# Antibody recognition of a bacterial hemerythrin-like domain-containing protein

Target, a hemerythrin-like domain-containing protein: MKFTIPLPLQHEHEALHEELRLATQAEGEVGEAAKTLAQLMHPHFVKEDQFALPPLGLLAALARGEWSAEMAEVLTLTDQLEAELPQMLAEHKAIVAALNTLRDAAARTGRSDIVTFAEALTEHARTEEEVMYPAAVLVGQVVRQRLSPRAPTAE

Starting antibody Fv, numbered sequentially along each chain: VH: QVQLQESGPGLVKPSETLSLTCSVSGGSDKYDSNTWIRQPPGKGLEWVGYITWDWLENYNPSLKSRITISVAPSKNHFSLELTSMTAADTAVYYCARFPEYPKDPKYYWGQGTLVTVSS VL: DIVMTQSPVSLPVTPGEPASISCNSSQSLLDSSGYNDLDWYLQKPGQSPKLMIYLASNRGFGVPDRFSGSGSGTDFTLKISRVEAEDVGVYYCMQRVQPPWTFGPGTRVDIK

This is the structural model for those sequences.
């Protein structure tokens, strides 16, 4: 079974990626700060795309009480998220520090568009920590509970 | 089925710029690295650099000032430009796409194209 | 830069016998997810490199199970349990844990 990041999140990530690309093309200290941010962001986004956020695609179905045996395959992703969560939170701290550098450089040069981007990405990281990652972990817990020997089996 | 094929001149004069294109057919993955690797005749493999879908560029420091790698918006081709060519740059040039995530090993190599630097 | 070394430089083999190739790195190849970002390639004359092993221990697509990889951190081994004539060529290890990506110098495997 393929697990897909909910479409609103995909759109938000696409928009943030495009704004990052444009920021890396800026001259001077803004462009350099954006390139430093991009080096940190790229491997982090890969983790989010591959295992951290796709479990969220099950939220609506699970909330309606829907179940299929193929949903158990999500545990590979949610187990990996749980194992890597301390590292991913550390990556957010480094990314926010790089975002602060970018925001300050953009403010010094009058680039209010890049200031807005840096603030939006900082808020997005906070939302991931407080909402998205916990929700993805809970998806795995719900699925694991349905596989318990005491749980009804799908027949 | 993904296939990669290099194209460009086989002969380049000293001090000129090499321009190679890698054509990609059969699909794309936005997280694969669009990579160039070269091999001088009878010698080992040397990484030239890559560009990602979000334009993260990493280049071999020994070549960095001479390299430009770009990827088309459609992701169906990417390119290498290498300026100020010398005899030391004579090599087979490979394009490649390597996975960013290990679960599904989507490693793709082109067939390679020989570029000779000669007056 | 991470320096990759390989031994032996040349490995003459008898068909049916085992073979072993070592690869060493100047730094750990463990990435932030705990994988060893070490790949093994076989290159035959006139051909592009073929992936044999990825992430130190996983066989690439279509690679026979006589090939195995092991190791962690800085020390890695490629083993062929019974060498066949088609296994002849130059074997390269490559690290992808950090740019610049670097290759070992290669090990030539030939039939005695």
């Amino acid at each position: 079974m393929k697990f897909t990041i909910p479409l609103p999140l995909q759109h938000e990530h696409e928009a943030l990626h495009e704004e990052l690309r444009l920021a890396t093309q800026a001259e001077g200290e803004v462009g350099e700060a954006a390139k430093t941010l991009a080096q940190l962001m790229h491997p982090h986004f890969v983790k989010e795309d591959q295992f951290a956020l796709p479990p969220l695609g099950l939220l609506a179905a699970l909330a309606r009480g829907e179940w299929s045996a193929e949903m158990a395959e999500v545990l590979t992703l949610t187990d990996q998220l749980e194992a890597e969560l301390p590292q991913m939170l550390a990556e957010h701290k480094a990314i926010v520090a790089a975002l602060n550098t970018l925001r300050d450089a953009a403010a010094r040069t009058g680039r209010s568009d890049i200031v807005t981007f840096a603030e939006a990405l900082t808020e997005h990281a906070r939302t991931e920590e407080e909402v998205m990652y916990p929700a993805a972990v809970l998806v795995g817990q719900v699925v694991r509970q349905r596989l318990s020997p005491r749980a009804p089996t799908a027949e | 089925q993904v296939q990669l094929q290099e194209s460009g001149p086989g002969l380049v004069k000293p001090s000129e710029t090499l321009s190679l294109t890698c054509s990609v057919s059969g699909g794309s993955d936005k997280y694969d690295s669009n990579t160039w690797i070269r091999q001088p005749p009878g010698k080992g493999l040397e990484w030239v650099g890559y560009i990602t879908w979000d334009w993260l560029e990493n280049y071999n420091p020994s070549l960095k000032s001479r390299i430009t790698i770009s990827v088309a918006p459609s992701k169906n081709h990417f390119s290498l430009e290498l300026t100020s060519m010398t005899a030391a740059d004579t090599a087979v040039y490979y394009c490649a796409r390597f996975p960013e995530y290990p679960k599904d090993p989507k490693y793709y190599w082109g067939q390679g194209t020989l570029v000779t630097v000669s007056s | 830069d991470i320096v990759m070394t390989q031994s032996p430089v040349s490995l003459p083999v008898t068909p049916g016998e085992p073979a072993s190739i070592s690869c060493n790195s100047s730094q750990s190849l463990l990435d932030s997810s705990g994988y060893n970002d070490l790949d093994w390639y076989l290159q035959k004359p006139g051909q592009s490199p073929k992936l044999m092993i990825y992430l130190a221990s996983n066989r690439g697509f279509g690679v026979p199970d006589r090939f195995s990889g092991s190791g962690s951190g800085t020390d890695f081994t490629l083993k062929i349990s019974r060498v066949e004539a088609e296994d002849v060529g130059v074997y390269y290890c490559m690290q992808r844990v950090q740019p610049p990506w670097t290759f070992g110098p290669g090990t030539r495997v030939d039939i005695k």

All structures and binding effects described here are computed, not measured.

## Step 1. Heavy-chain K103L + light-chain S33D + Y35N

Heavy-chain K103, in CDR-H3, grazes target T76. In CDR-L1, light-chain S33 hydrogen-bonds to target E84, while Y35 has no stable contact. Predicted affinity falls sharply, and the starting design remains the current lead.

D33 forms a salt bridge with target K47 but lies near target E84 and E91, where repulsion may outweigh that gain. Hydrogen bonds from heavy-chain N58 and light-chain S32 also disappear, and no single change can be blamed.

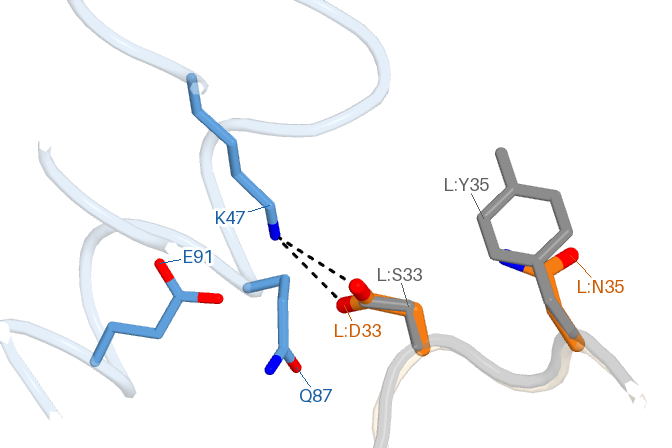
Light-chain S33D + Y35N near target K47, Q87 and E91, with old side chains gray, new ones orange and target residues blue. Each close-up shows one of several predicted models, with close polar atoms joined by dashes; the text goes by what most predictions agree on, which may be fewer bonds.

## Step 2. Heavy-chain K103P + P105A + light-chain Y35N

Of these three residues, only heavy-chain K103 reaches the target, and only marginally. The variant ranks worse and is set aside.

None of the new residues makes a lasting contact, so the contacts do not explain the loss. Moving a proline within CDR-H3 may alter the loop's shape.

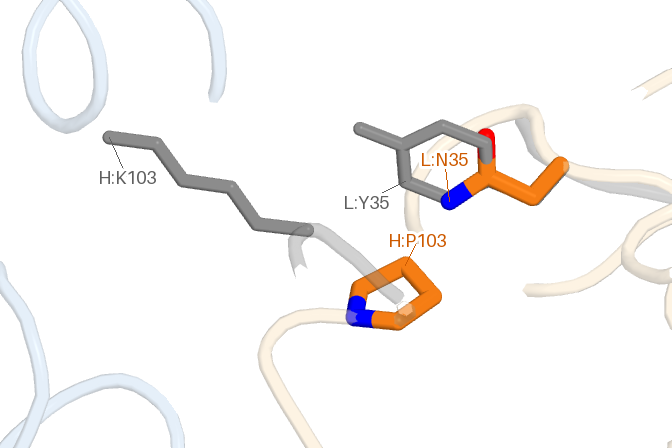
Heavy-chain K103P + light-chain Y35N, with no target residue close enough to draw.

## Step 3. Heavy-chain T52N + D54G + E57Q

In CDR-H2, T52 and D54 both rest against target H42, with D54 also hydrogen-bonding to it. E57 brushes target Q39. The combination is predicted to be advantageous and becomes the current lead.

N52 takes over the hydrogen bond to H42, and G54 makes no stable contact. Heavy-chain W53 now also reaches target L20, M41 and H42. Removing the aspartate side chain may let this tryptophan settle against the helices, though the three changes share the credit.

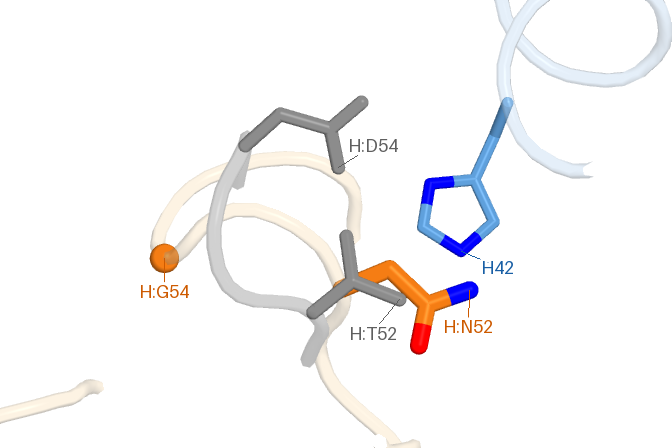
Heavy-chain D54G + T52N beside target H42.

## Step 4. Heavy-chain N58D

N58, in CDR-H2, hydrogen-bonds to target Q39. Exchanging its amide for a carboxylate is predicted to be severely damaging, so the lead keeps N58.

D58 only skims Q39, and light-chain S33 loses its bond to target E84. Aspartate has nearly the shape of asparagine, which points to its charge or its inability to donate a hydrogen bond as the likely problem.

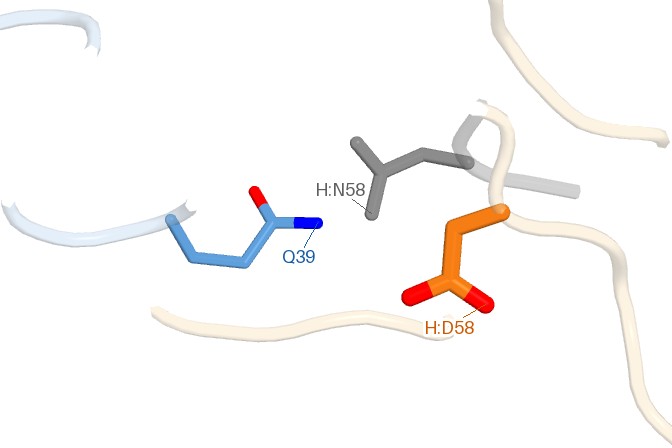
Heavy-chain N58D beside target Q39.

## Step 5. Heavy-chain L56Y

L56, also in CDR-H2, lies against target A38 and Q39. With tyrosine here, the design ranks much worse than the current lead.

The complex can no longer be modelled reliably. A plausible reading is that leucine fits closely against this helix, leaving too little room for a rigid aromatic ring.

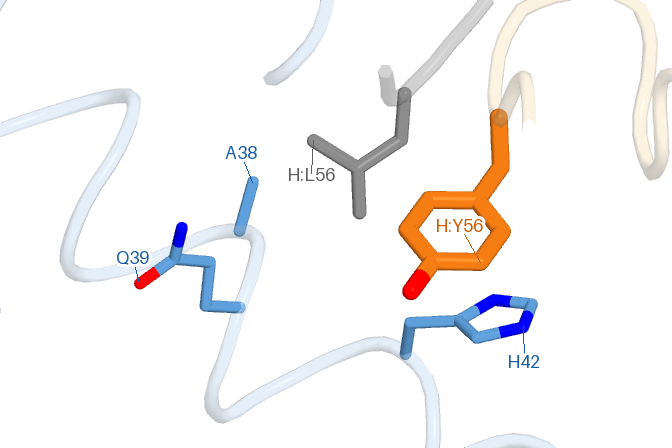
Heavy-chain L56Y near target A38, Q39 and H42.

## Step 6. Heavy-chain N58T + E100Y

N58 bonds to target Q39, while E100 in CDR-H3 leans on target H42 and V46. Predicted affinity falls, and neither change is kept.

T58 preserves the hydrogen bond, and Y100 adds contact with target P43. Heavy-chain K103 loses a bond that it makes to target Q80 in the lead, but the contacts offer no clear explanation.

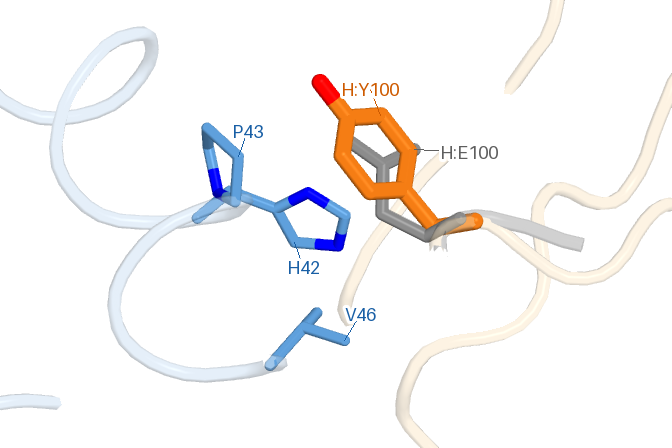
Heavy-chain E100Y near target H42, P43 and V46.

## Step 7. Heavy-chain E100R + Y101R + light-chain Y35F

Heavy-chain E100 touches target H42 and V46, and Y101 rests on target F51 while hydrogen-bonding to target Q80. Light-chain Y35 grazes target Q80 and E84. This set ranks far below the current lead.

R101 trades the tyrosine's partners for target V46, Q50 and a salt bridge with D49, while R100 retains only H42. Two long, adjacent cations may suit this partly nonpolar surface poorly, although neither is tested alone.

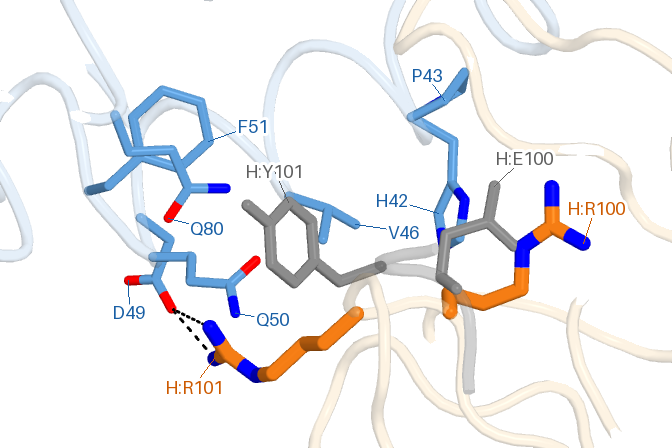
Heavy-chain Y101R + E100R near target H42, V46, D49, Q50, F51 and Q80.

## Step 8. Heavy-chain N58E

Glutamate replaces the asparagine that hydrogen-bonds to target Q39. Predicted affinity drops steeply, and N58 stays.

E58 still bonds to Q39, but heavy-chain W55 and K103 lose their bonds to target H17 and Q80, respectively. Both acids at position 58 fare badly whether or not the Q39 bond survives, suggesting that negative charge is unwelcome here.

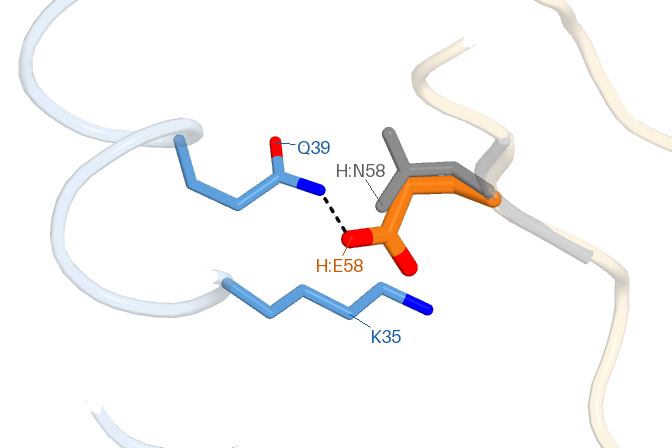
Heavy-chain N58E near target K35 and Q39.

## Step 9. Light-chain S32N

In the current lead, S32 of CDR-L1 hydrogen-bonds to target E91. The change is predicted to be tolerated, ranking about level with the lead, and is not carried forward.

N32 instead makes a backbone hydrogen bond with target Q87. Light-chain Y35 gains a bond to target E84 as heavy-chain K103 loses its own to target Q80. These polar exchanges probably cancel out.

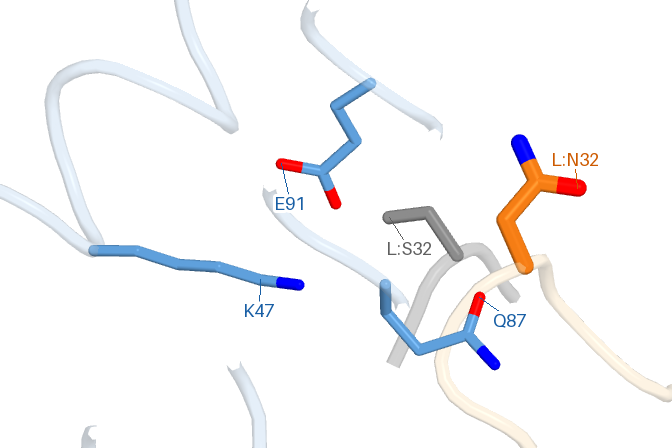
Light-chain S32N near target K47, Q87 and E91.

## Step 10. Heavy-chain Y31L + L56N + E100Y

Y31, in CDR-H1, covers target F45, V46 and D49. L56 meets target A38 and Q39, and E100 meets target H42 and V46. The combination is predicted to be highly damaging and is dropped.

No dependable binding geometry emerges. Losing an aromatic ring at 31 and a nonpolar side chain at 56 may weaken two supports at once.

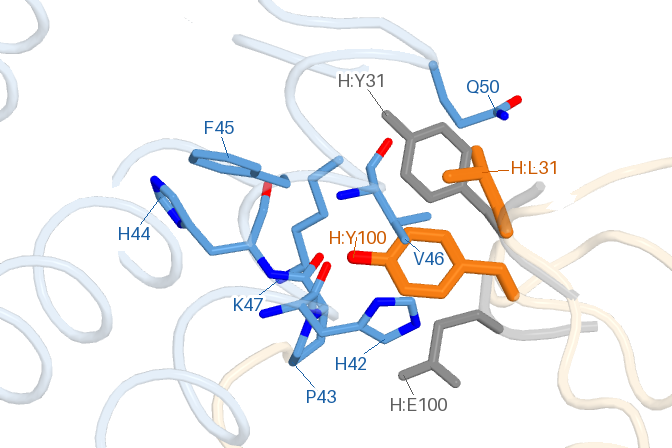
Heavy-chain E100Y + Y31L, laid onto the earlier design's pose, near target H42, F45 and V46.

## Step 11. Heavy-chain Y31L + N52Q + L56F

Here the contacts of Y31 and L56 are altered together with N52, the hydrogen-bond partner of target H42. The design ranks much worse, leaving the lead unchanged.

Its placement on the target is uncertain. Phenylalanine may crowd position 56, as tyrosine seems to, and glutamine may be too long at 52, but the effects cannot be separated.

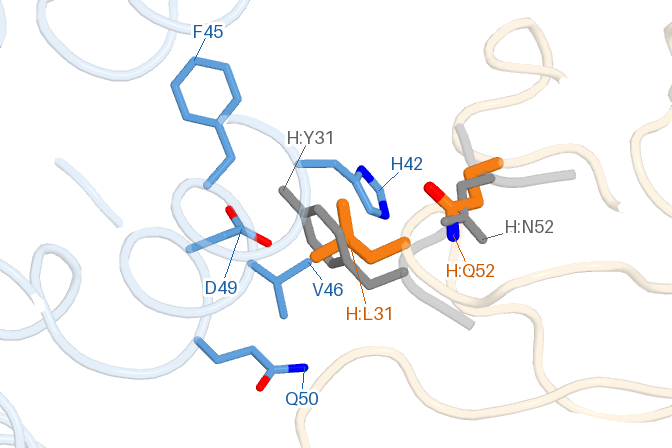
Heavy-chain Y31L + N52Q near target H42, F45, V46 and D49.

## Step 12. Heavy-chain Y31K + N52Q + light-chain S33E

Heavy-chain Y31 lies over target F45, V46 and D49, and N52 bonds to target H42. Light-chain S33 bonds to both target K47 and E84. A large fall in predicted affinity rules this variant out.

There is no trustworthy model of its contacts. Serine's hydroxyl can partner either charge, whereas glutamate could repel E84, echoing the acid placed here in step 1.

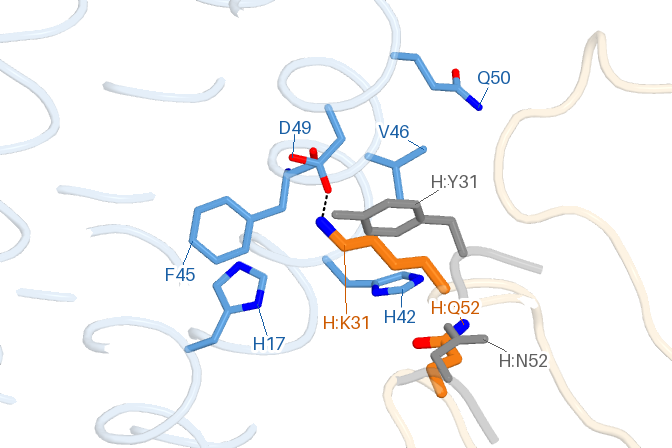
Heavy-chain Y31K + N52Q near target H17, H42, F45, V46 and D49.

## Step 13. Heavy-chain N52S + W55L + K103N

W55, in CDR-H2, spreads across target H17, L20, R21, T24 and A38 and hydrogen-bonds to H17. N52 bonds to target H42, and K103 to target Q80. Replacing all three is predicted to be very damaging, and the lead stands.

The antibody finds no convincing position. Leucine offers neither the broad face of tryptophan nor its NH donor, making W55L a likely but unproven contributor.

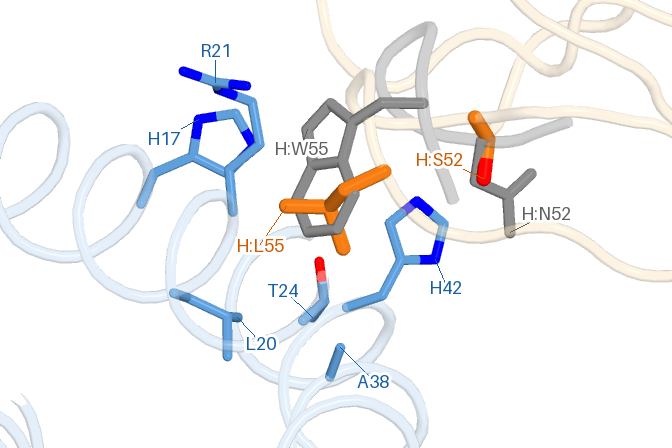
Heavy-chain W55L + N52S near target H17, L20, R21, T24, A38 and H42.

## Step 14. Heavy-chain Y31S + E100Y + light-chain Y35N

Heavy-chain Y31 and E100 both touch target V46, while light-chain Y35 only skirts target Q80 and E84. The variant ranks far worse and is discarded.

The modelled complex is too uncertain to interpret. Serine would probably leave much of the patch under Y31 uncovered, though the other changes may also contribute.

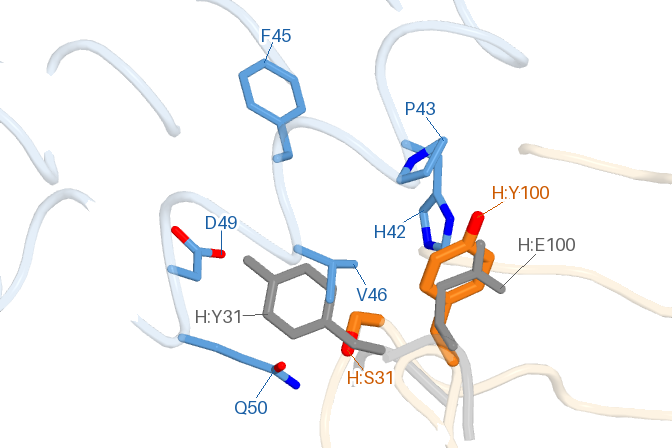
Heavy-chain Y31S + E100Y near target H42, F45, V46 and D49.

## Step 15. Heavy-chain Y31E

This step changes only the tyrosine over target F45, V46 and D49. Predicted affinity falls, so Y31 is retained.

E31 keeps V46 and hydrogen-bonds to target Q50, but it loses F45 and brings its charge close to D49. Together with the leucine, lysine and serine variants, this suggests that the site prefers a broad, uncharged ring.

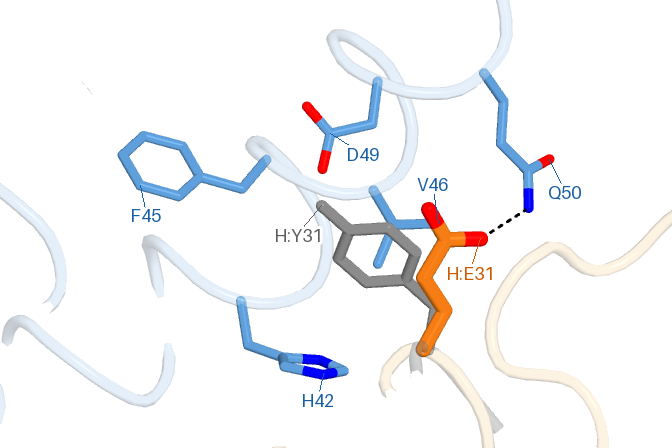
Heavy-chain Y31E near target F45, V46, D49 and Q50.

## Step 16. Heavy-chain E100P + Y101K

E100 rests against target H42 and V46, while Y101 touches target F51 and bonds to target Q80. The pair ranks better and becomes the current lead.

P100 keeps the V46 contact, and K101 merely brushes target Q50. Target D49 gains a salt bridge with heavy-chain K30 and a hydrogen bond with Y31, but these also appear in step 8, so they cannot be the whole explanation. Proline may stiffen CDR-H3 in a useful shape, although its effect is not isolated from the lysine's.

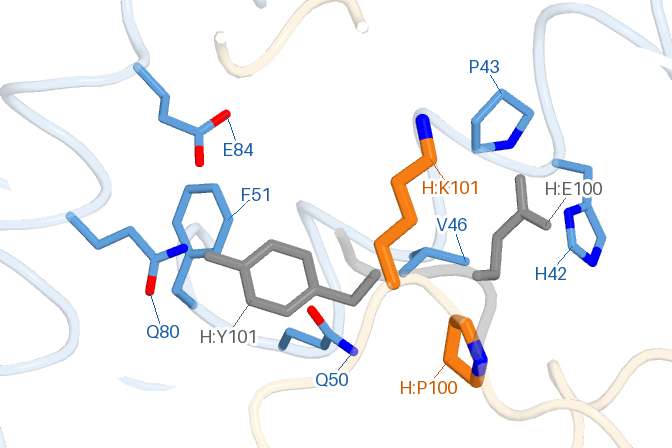
Heavy-chain Y101K + E100P near target H42, V46, Q50, F51 and Q80.

## Step 17. Heavy-chain N34D

N34, in CDR-H1, has no lasting contact with the target. Predicted affinity rises, and the change is adopted.

D34 makes no stable target contact either, and the only gain is that light-chain S32 now rests against target Q87. The contacts do not explain the improvement, which may arise indirectly through loop shape or electrostatics.

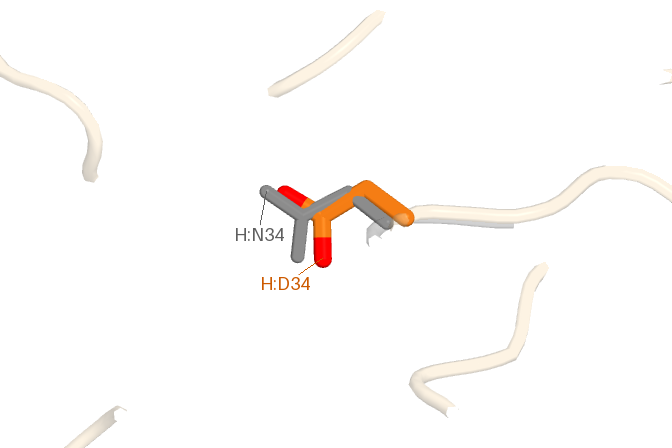
Heavy-chain N34D, with no target residue close enough to draw.

## The resulting design

The best design carries heavy-chain N34D + T52N + D54G + E57Q + E100P + Y101K, with the light chain unchanged. It ranks far better than the starting antibody, and its interface is predicted with confidence.

Final sequence: VH: QVQLQESGPGLVKPSETLSLTCSVSGGSDKYDSDTWIRQPPGKGLEWVGYINWGWLQNYNPSLKSRITISVAPSKNHFSLELTSMTAADTAVYYCARFPPKPKDPKYYWGQGTLVTVSS VL: DIVMTQSPVSLPVTPGEPASISCNSSQSLLDSSGYNDLDWYLQKPGQSPKLMIYLASNRGFGVPDRFSGSGSGTDFTLKISRVEAEDVGVYYCMQRVQPPWTFGPGTRVDIK

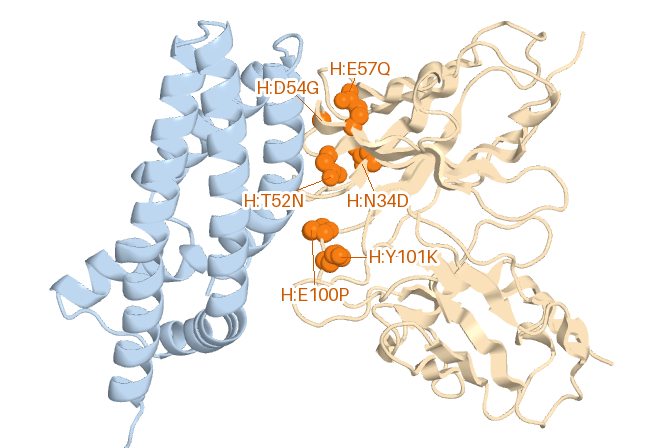
The whole final complex, with the target pale blue, the antibody pale orange and side chains that differ from the start as orange spheres.

## What this target wants from a binder

The predictions favor broad aromatic side chains against the target's helices. Heavy-chain W53 covers target H17, L20, M41, H42 and F45, while W55 spans target H17, L20, R21, T24 and A38. Heavy-chain Y31 lies over target H42, F45, V46 and D49.

Around these rings, compact residues are favored. On the heavy chain, these are N52 against target H42 with glycine nearby at 54, L56 against target A38 and Q39, and P100 against target V46. Neutral hydrogen-bonding groups complete the interface, with heavy-chain N58 meeting target Q39 and light-chain S33 bridging target K47 and E84. Light-chain position 32 accepts serine or asparagine, and heavy-chain position 34 favors aspartate without a direct contact.

The predictions argue against acids at heavy-chain positions 31 and 58 and an aromatic ring at 56. Less directly, they disfavor an acid at light-chain position 33 and a smaller residue in place of heavy-chain W55. A new salt bridge or hydrogen bond is not enough in itself, since several variants gain one and still rank worse.